# Helix against helix: a minibinder for a DUF7344 protein

The target was a DUF7344 domain-containing protein from Haloarculaceae, a family of salt-loving archaea.

Target sequence, possibly one domain of the protein: MVELDRVYRALAAEERRLALACLDHHRQLTLPDLAELVVERQYDTGVAALSGEQLRDTYFRLYHTHIPLLEECGLVQYSQEDDLVAATDRLQTALDSVEENVERLRAFPTDSIGE

Starting minibinder, 68 residues: SPEEELRRALENAQEALLKYFRARIEYAQALIRNGGDPDAPEPMRAEAIKLMREGQFRRALKVYQRLQ

The predicted pose of the binder on its target:
């Protein structure tokens, strides 16, 4: 069972949040394709506007740091032989729990009370 | 030395990956110039990925992975 506190720690980096969103949608991606999608989402642009260095650096952060952490949390599985990352069944459940907590926090008025 | 071989293998993997991503970017730019959709599935994208991975990326990446 993935504890919710571990999920929030996994979500503490933008690149991890973007990677999980991409994997939740696509279910399975090669690590180079995941790196491309993460950078495209981070800068809200298409791959044609990026540099090879941006993609390479993001690939290695995913490989060395993010994917191992996400796999340790049980949210993804990584196959080094195919350089392939897959969402686990627990990823959907974990993201739903986070969304429920966000909805509970949004129930408290903030801007409407004149802060 | 083993440290130098590890460093050289890492550099080779980074070089191969950079070449892959540059080819990916150049392909997308060329497709846009010709009025295509770089996000559409098509055989040329798959072939470019296969060529890059067979010639450079997978070999260099596998060497890097074995040295970890």
């Amino acid at each position: 069972m993935v504890e919710l506190d571990r999920v929030y720690r996994a979500l503490a980096a933008e690149e991890r949040r973007l990677a999980l969103a991409c994997l939740d949608h696509h279910r399975q991606l090669t690590l180079p394709d995941l790196a491309e999608l993460v950078v495209e989402r981070q800068y809200d642009t298409g791959v044609a506007a990026l540099s090879g260095e941006q993609l390479r650096d993001t690939y290695f952060r995913l490989y060395h740091t993010h994917i191992p952490l996400l796999e340790e949390c049980g949210l993804v599985q990584y196959s080094q032989e195919d350089d392939l990352v897959a969402a686990t069944d627990r990823l959907q459940t974990a993201l739903d729990s986070v969304e429920e907590n966000v909805e509970r926090l949004r129930a408290f008025p903030t801007d409407s009370i004149g802060e | 030395s083993p440290e130098e071989e590890l460093r050289r293998a890492l550099e080779n993997a980074q070089e191969a990956l950079l070449k892959y991503f540059r080819a990916r970017i150049e392909y997308a730019q060329a497709l846009i110039r010709n009025g295509g959709d770089p996000d559409a599935p098509e055989p040329m994208r798959a072939e470019a990925i296969k060529l890059m991975r067979e010639g450079q990326f997978r070999r260099a990446l596998k060497v890097y992975q074995r040295l970890q």

The target's site was mostly helical. It offered nonpolar surface at P32, A48 and L55, aromatic rings at Y59, F60 and Y63, and acidic groups at D33, E36, E53 and D83. The binder met it with two helices.

All structures and outcomes here were computed, so even the plausible ones remain unmeasured predictions. Each trial altered the current lead, the best design up to that point, and was compared with it.

## Trial 1: Q29I/Q65N

Q29, in the binder's first helix, lay against target A48 and hydrogen-bonded to its backbone. Q65, in the second, grazed target Y63, Y78 and Q80. With isoleucine and asparagine in their places, predicted affinity was far lower, and no reliable complex emerged. Isoleucine's side chain cannot donate a hydrogen bond, a possible cause, but neither swap was tested alone.

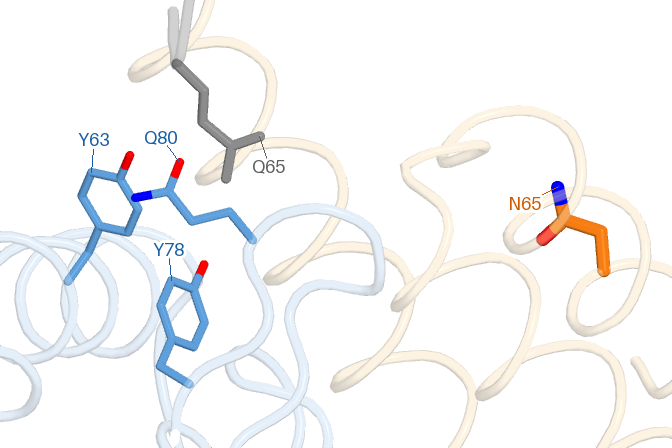
Q65N overlaid on the earlier pose near target Y63, Y78 and Q80, with the old side chain gray, the new one orange and target residues blue. Throughout, dashed lines are the polar contacts of just the one model drawn; only those that persist from model to model count as bonds in the text.

## Trial 2: Y64W

Binder Y64, in the second helix, touched target F60, Y63 and H64 and hydrogen-bonded to the histidine. Tryptophan made the design much less likely to bind, by the model, and left its placement uncertain. The larger ring, lacking a hydroxyl, probably suited this aromatic cluster poorly.

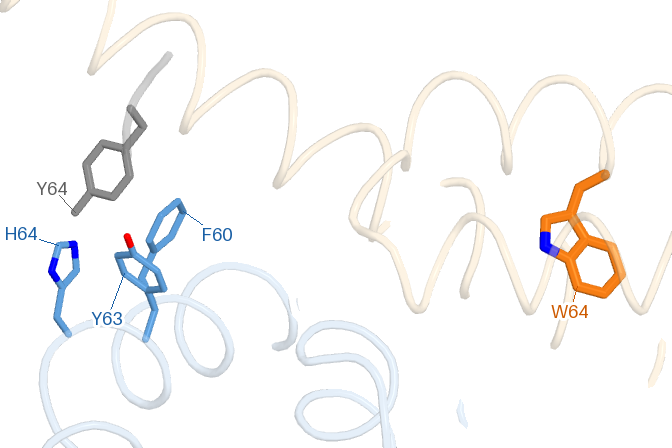
Y64W superimposed on the earlier pose beside target F60, Y63 and H64.

## Trial 3: Y20D

Aspartate replaced the first-helix tyrosine that rested on target P32. Predicted affinity fell steeply, and the binder found no dependable position. Aromatic rings stack well on proline, whereas aspartate probably both surrendered that surface and brought negative charge near target D33.

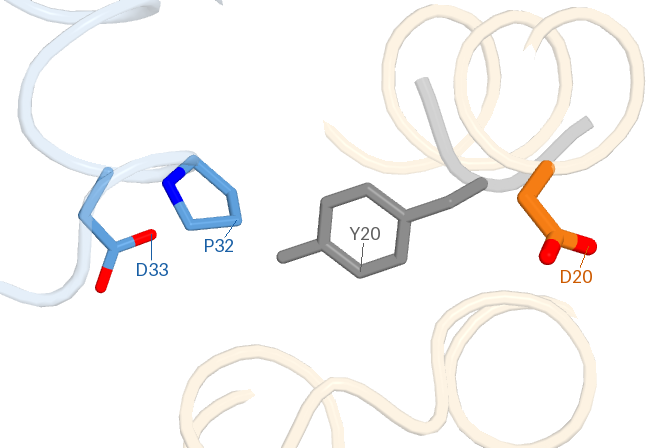
Y20D laid onto the earlier pose, with target P32 and D33.

## Trial 4: Q14E/Q29R

Binder Q14 leaned on target F60, while binder Q29 held the backbone of target A48. Swapping them for glutamate and arginine left predicted affinity about the same, and neither was kept. The glutamate retained target F60 and added a salt bridge to target R56, and the arginine preserved the backbone hydrogen bond. Elsewhere, binder D39 approached the like-charged target E36 and binder I25 lost target A48, perhaps offsetting any gain.

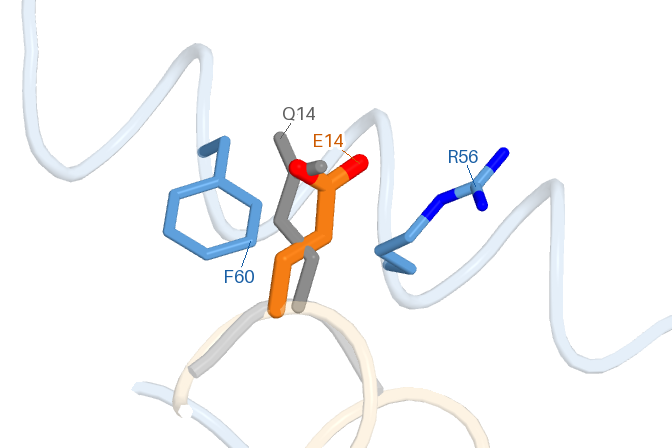
Q14E beside target R56 and F60.

## Trial 5: R22E

This swap reversed the charge of binder R22, which formed a salt bridge with target E53. By the model, binding became far less likely, with no well-defined complex. An attraction had presumably turned into repulsion between carboxylates.

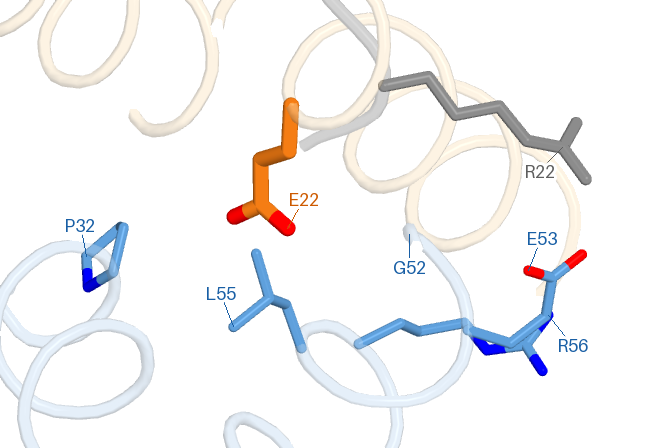
R22E overlaid on the earlier pose near target G52, E53 and R56.

## Trial 6: L17I

Binder L17, in the first helix, sat against target Y59 and F60. Its isomer isoleucine gave higher predicted affinity, and the variant became the current lead. I17 kept both rings and also reached target R56, although binder I25 lost target A48. Branching closer to the backbone may have fitted this surface better without sacrificing nonpolar character.

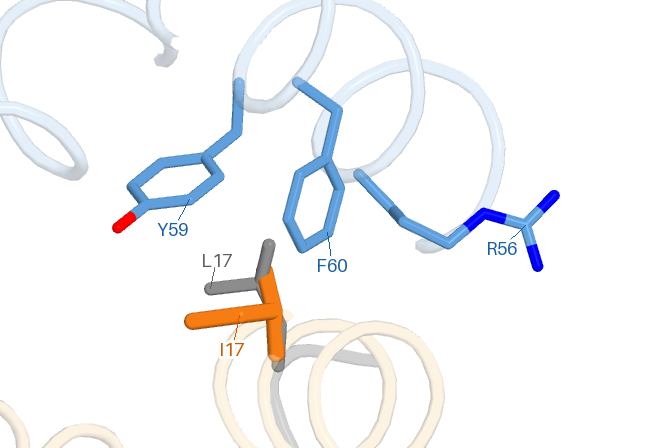
L17I among target R56, Y59 and F60.

## Trial 7: R24K/R53K

Two binder arginines became lysines. R24 had paired with target E36 and touched target V47, while R53 had paired with target D83 and hydrogen-bonded to target Y59 and Y78. Predicted affinity was much lower, and the binder could not be placed reliably. Since charge was conserved, arginine's reach or hydrogen-bonding geometry may have mattered at one or both positions.

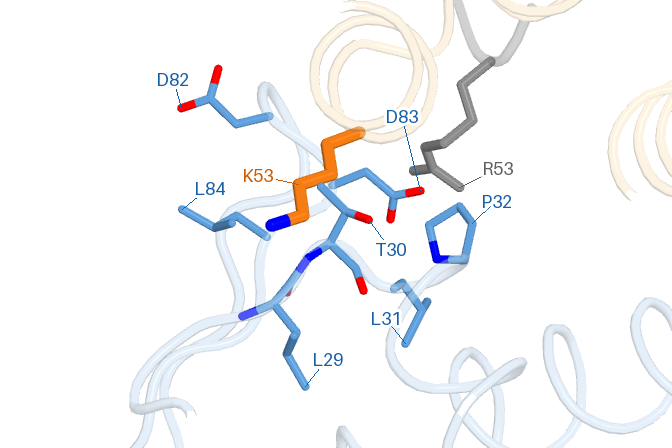
R53K superimposed on the earlier pose near target T30, D82 and D83.

## Trial 8: I17H/Q29M

Histidine replaced binder I17 against target R56, Y59 and F60, and methionine replaced binder Q29 at the backbone of target A48. The model rated this variant far less likely to bind and gave no convincing arrangement. A polar ring in a nonpolar contact, the loss of a hydrogen-bond donor, or both could have been responsible.

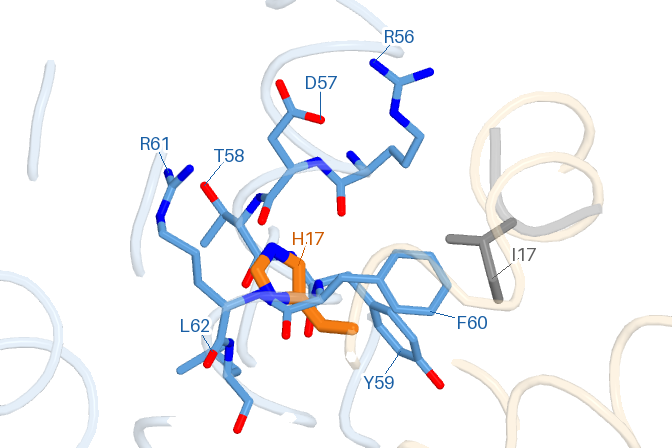
I17H laid onto the earlier pose beside target R56, Y59 and F60.

## Trial 9: F21L

Binder F21 lay centrally, spanning target P32, L55, R56 and Y59. Leucine lowered predicted affinity sharply and left the binding mode unresolved. Being nonpolar was apparently insufficient here, where a broad, flat ring could bridge separate target helices.

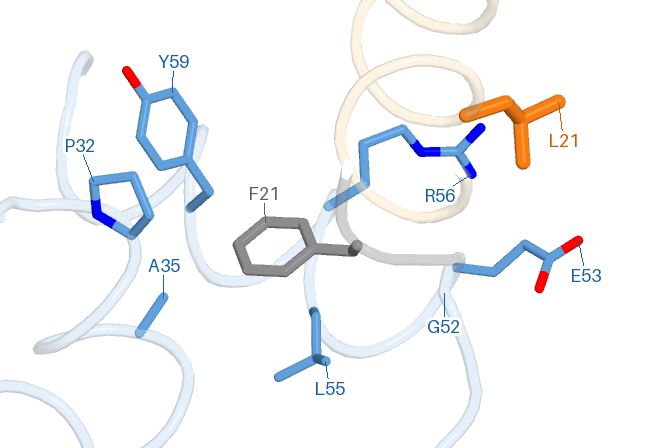
F21L overlaid on the earlier pose among target P32, L55, R56 and Y59.

## Trial 10: I17V/R24D

Valine shortened binder I17, which touched target R56, Y59 and F60, and aspartate replaced binder R24, the partner of target E36. The result was far lower predicted affinity, without a trustworthy complex. Repulsion from target D33 and E36 was a plausible cause, though looser packing by valine could have contributed.

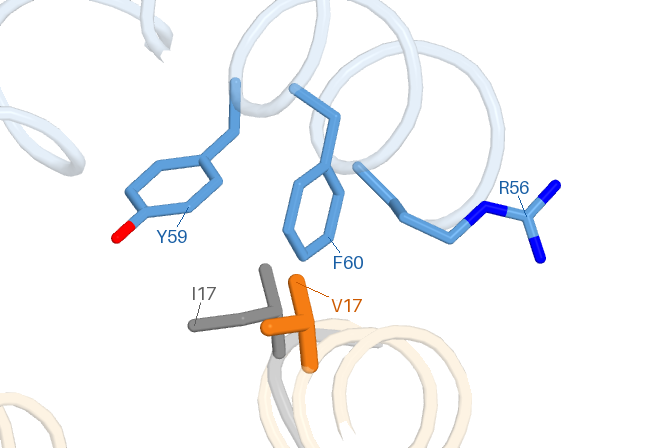
I17V superimposed on the earlier pose, with target R56, Y59 and F60.

## Trial 11: M52R/Q56E

Binder M52 and Q56, in the second helix, had no lasting contact with the target. With arginine and glutamate there, predicted affinity was far higher, and both swaps joined L17I in the current lead.

Neither new residue engaged the target consistently, but the binder shifted. Its L10 reached target F60, its I25 regained target A48, and its R24 added a salt bridge to target D33 while leaving target V47. Binder R45 lost target D33, and binder D39 moved away from the like-charged target E40. Sitting a helical turn apart, the new residues might have paired and steadied the helix, but the contacts did not establish a cause.

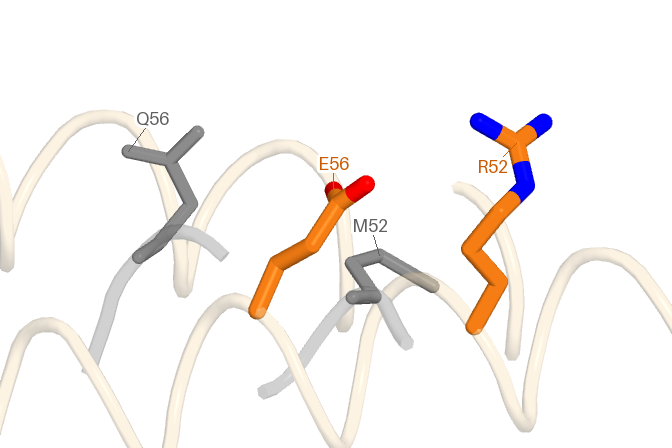
M52R/Q56E with the old binder laid onto the new pose and no target residue near enough to draw.

## Trial 12: F57M/L61N

In the binder's second helix, F57 touched target Y59, and L61 touched target Y63 and D83. Methionine and asparagine made binding less likely, by the model. M57 still met target Y59, and N61 kept target Y63 and hydrogen-bonded to target H64. Despite some gains elsewhere, binder F21 lost target R56 and binder I25 lost target A48 and S51, suggesting that the new contacts did not repay the disturbed packing.

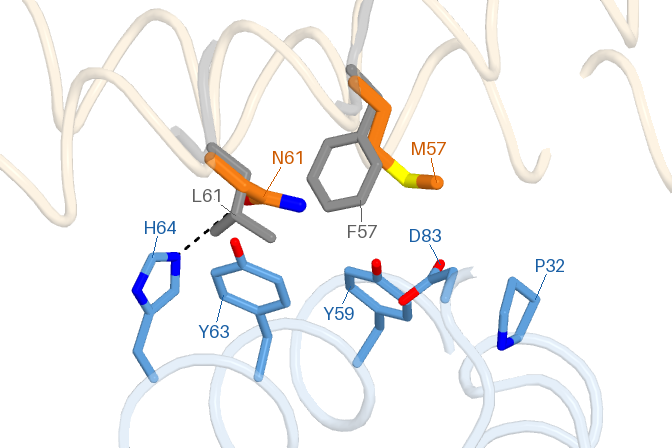
F57M/L61N near target Y59, Y63, H64 and D83, with the old binder laid onto the new pose.

## Trial 13: F57I

Isoleucine alone replaced binder F57 beside target Y59. Predicted affinity hardly moved, and the current lead stood. I57 only brushed target P32, Y59 and D83, while binder R24 traded target D33 for V47 and some other packing lapsed. The ring at position 57 appeared dispensable.

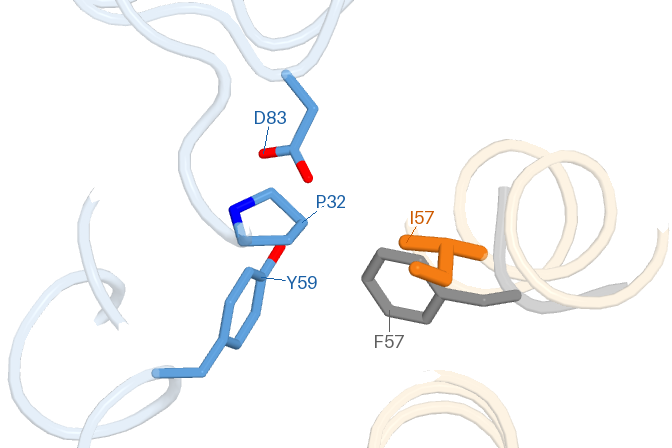
F57I with target P32, Y59 and D83.

## Trial 14: Y20L/R24L

Leucines replaced binder Y20, on target P32, and binder R24, which bridged target D33 and E36. Predicted affinity dropped a long way, and no clear docking position remained. Removing both the ring and the charge probably left this patch poorly matched, though their shares could not be separated.

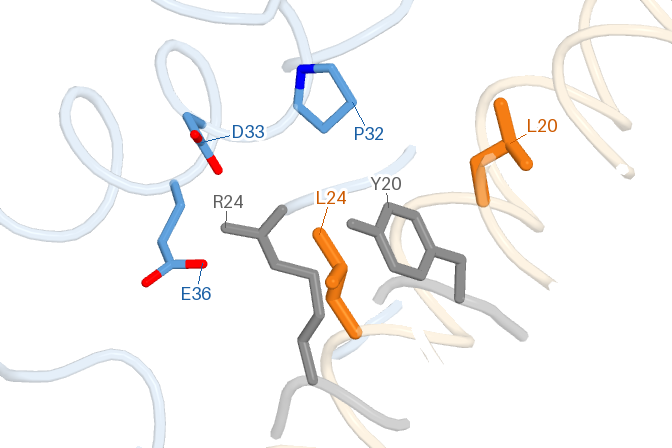
Y20L/R24L overlaid on the earlier pose near target P32, D33 and E36.

## Trial 15: R24L/I25Y

Leucine again replaced binder R24 opposite target D33 and E36, now with tyrosine for binder I25, which touched target A48, S51 and L55. The design was less likely to bind, by the model. L24 scarcely reached target E36, and Y25 found no regular partner. Binder Y20, F21 and A28 lost target P32, Y59 and A48 respectively, so the bulky tyrosine or the missing salt bridges may have unsettled the first helix.

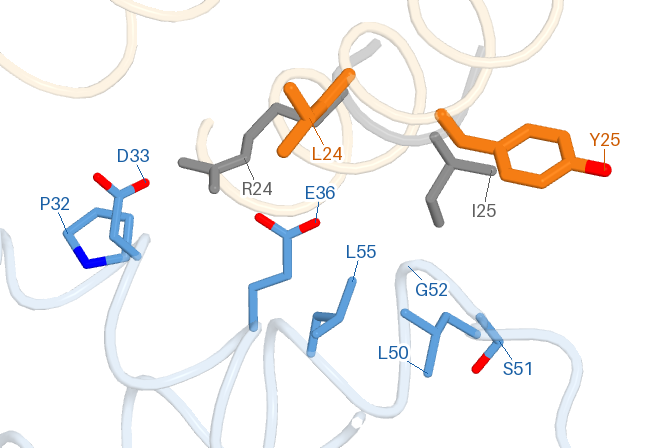
R24L/I25Y with target D33, E36, S51 and L55.

## Trial 16: I17K/R24N

Binder I17, against target R56, Y59 and F60, became lysine, and binder R24, paired with target D33 and E36, became asparagine. Predicted affinity was far lower, and the complex was poorly defined. Lysine would have put positive charge in a packed spot beside target R56, a likely penalty, although it was not tested alone.

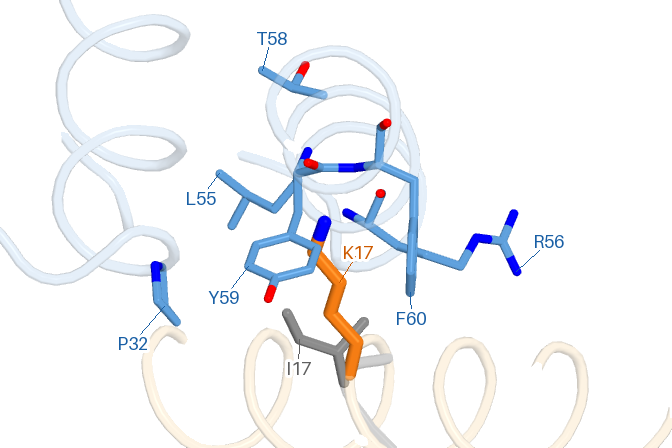
I17K laid onto the earlier pose near target R56, Y59 and F60.

## Trial 17: F21L/R24E

Leucine replaced binder F21 amid target P32, L55, R56 and Y59, and glutamate replaced binder R24 at target D33 and E36. The model judged binding much less likely and settled on no arrangement. F21L had already been very costly in an earlier lead, so any further harm from the glutamate could not be distinguished.

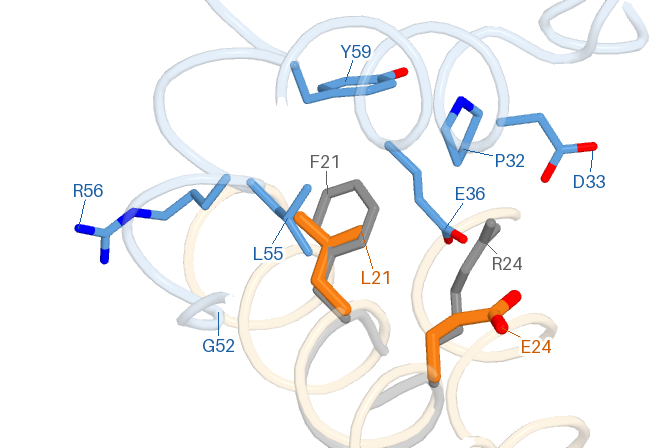
F21L/R24E superimposed on the earlier pose, with target P32, D33, E36, L55 and Y59.

## Trial 18: R24N/Q65S

Asparagine replaced binder R24, the partner of target D33 and E36. Serine replaced binder Q65, which by now hydrogen-bonded to target Y78 and touched target Q80. Predicted affinity was essentially unchanged, and the swaps were not retained.

N24 hydrogen-bonded to target E36, and S65 kept target Q80. A neutral polar contact, perhaps helped by repacking of binder I17, F21 and I25, seemed able to stand in for the salt bridges. This also pointed to I17K as the main liability in trial 16.

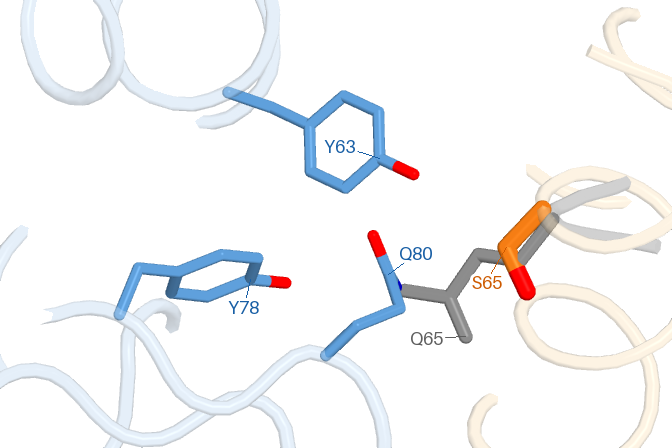
Q65S beside target Y63, Y78 and Q80.

## Trial 19: Q68M

The binder's C-terminal Q68 hydrogen-bonded to target Y63. With methionine, the design was about as likely to bind, by the model, and the current lead stayed. M68 lay against target Y63 while binder Y64 lost contact with that ring, apparently an even exchange.

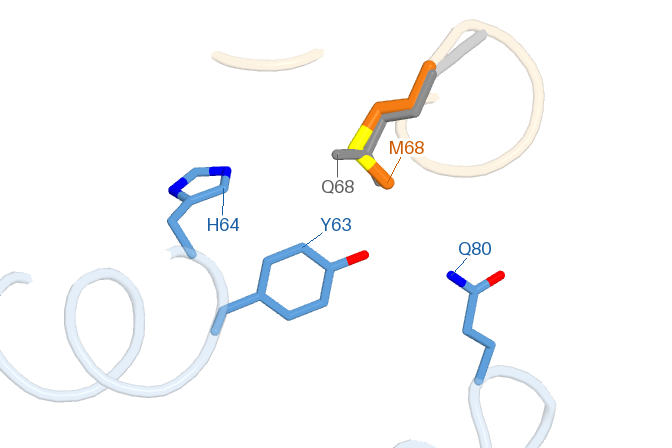
Q68M near target Y63, H64 and Q80.

## The resulting design: L17I/M52R/Q56E

The best design came from trial 11, with predicted affinity far above the start and a confidently modelled interface.

Final sequence: SPEEELRRALENAQEAILKYFRARIEYAQALIRNGGDPDAPEPMRAEAIKLRREGEFRRALKVYQRLQ

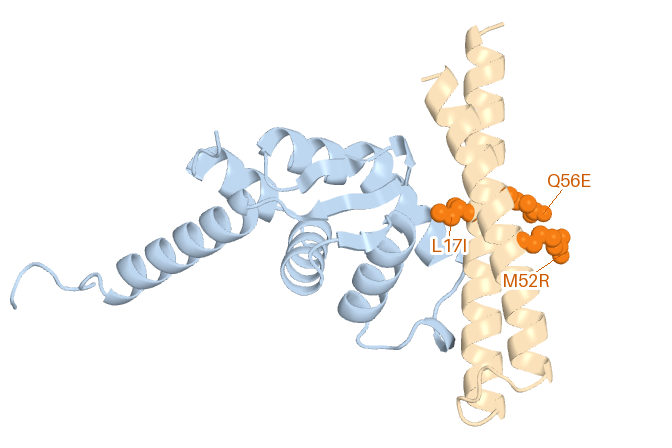
The final complex, with the target pale blue, the binder pale orange and the L17I/M52R/Q56E side chains as orange spheres.

## What this target wants from a binder

The predictions favored a first binder helix with a precisely shaped nonpolar face: isoleucine at 17 against target R56, Y59 and F60, tyrosine at 20 on target P32, and phenylalanine at 21 in the centre. Evidence from paired swaps also supported keeping I25. Around this face, they favored arginine at 22 opposite target E53 and hydrogen-bond donors at 24 and 29, for target E36 and the backbone of target A48.

On the second binder helix, they favored tyrosine at 64 against target Y63 and H64, probably leucine at 61, and R52 with E56, although that pair made no steady contact. Binder positions 14, 57, 65 and 68 each tolerated an alternative.

The predictions argued against acids facing the target's acidic residues, a smaller side chain at binder 21, a larger ring at 64 and, less certainly, polar or charged residues at 17.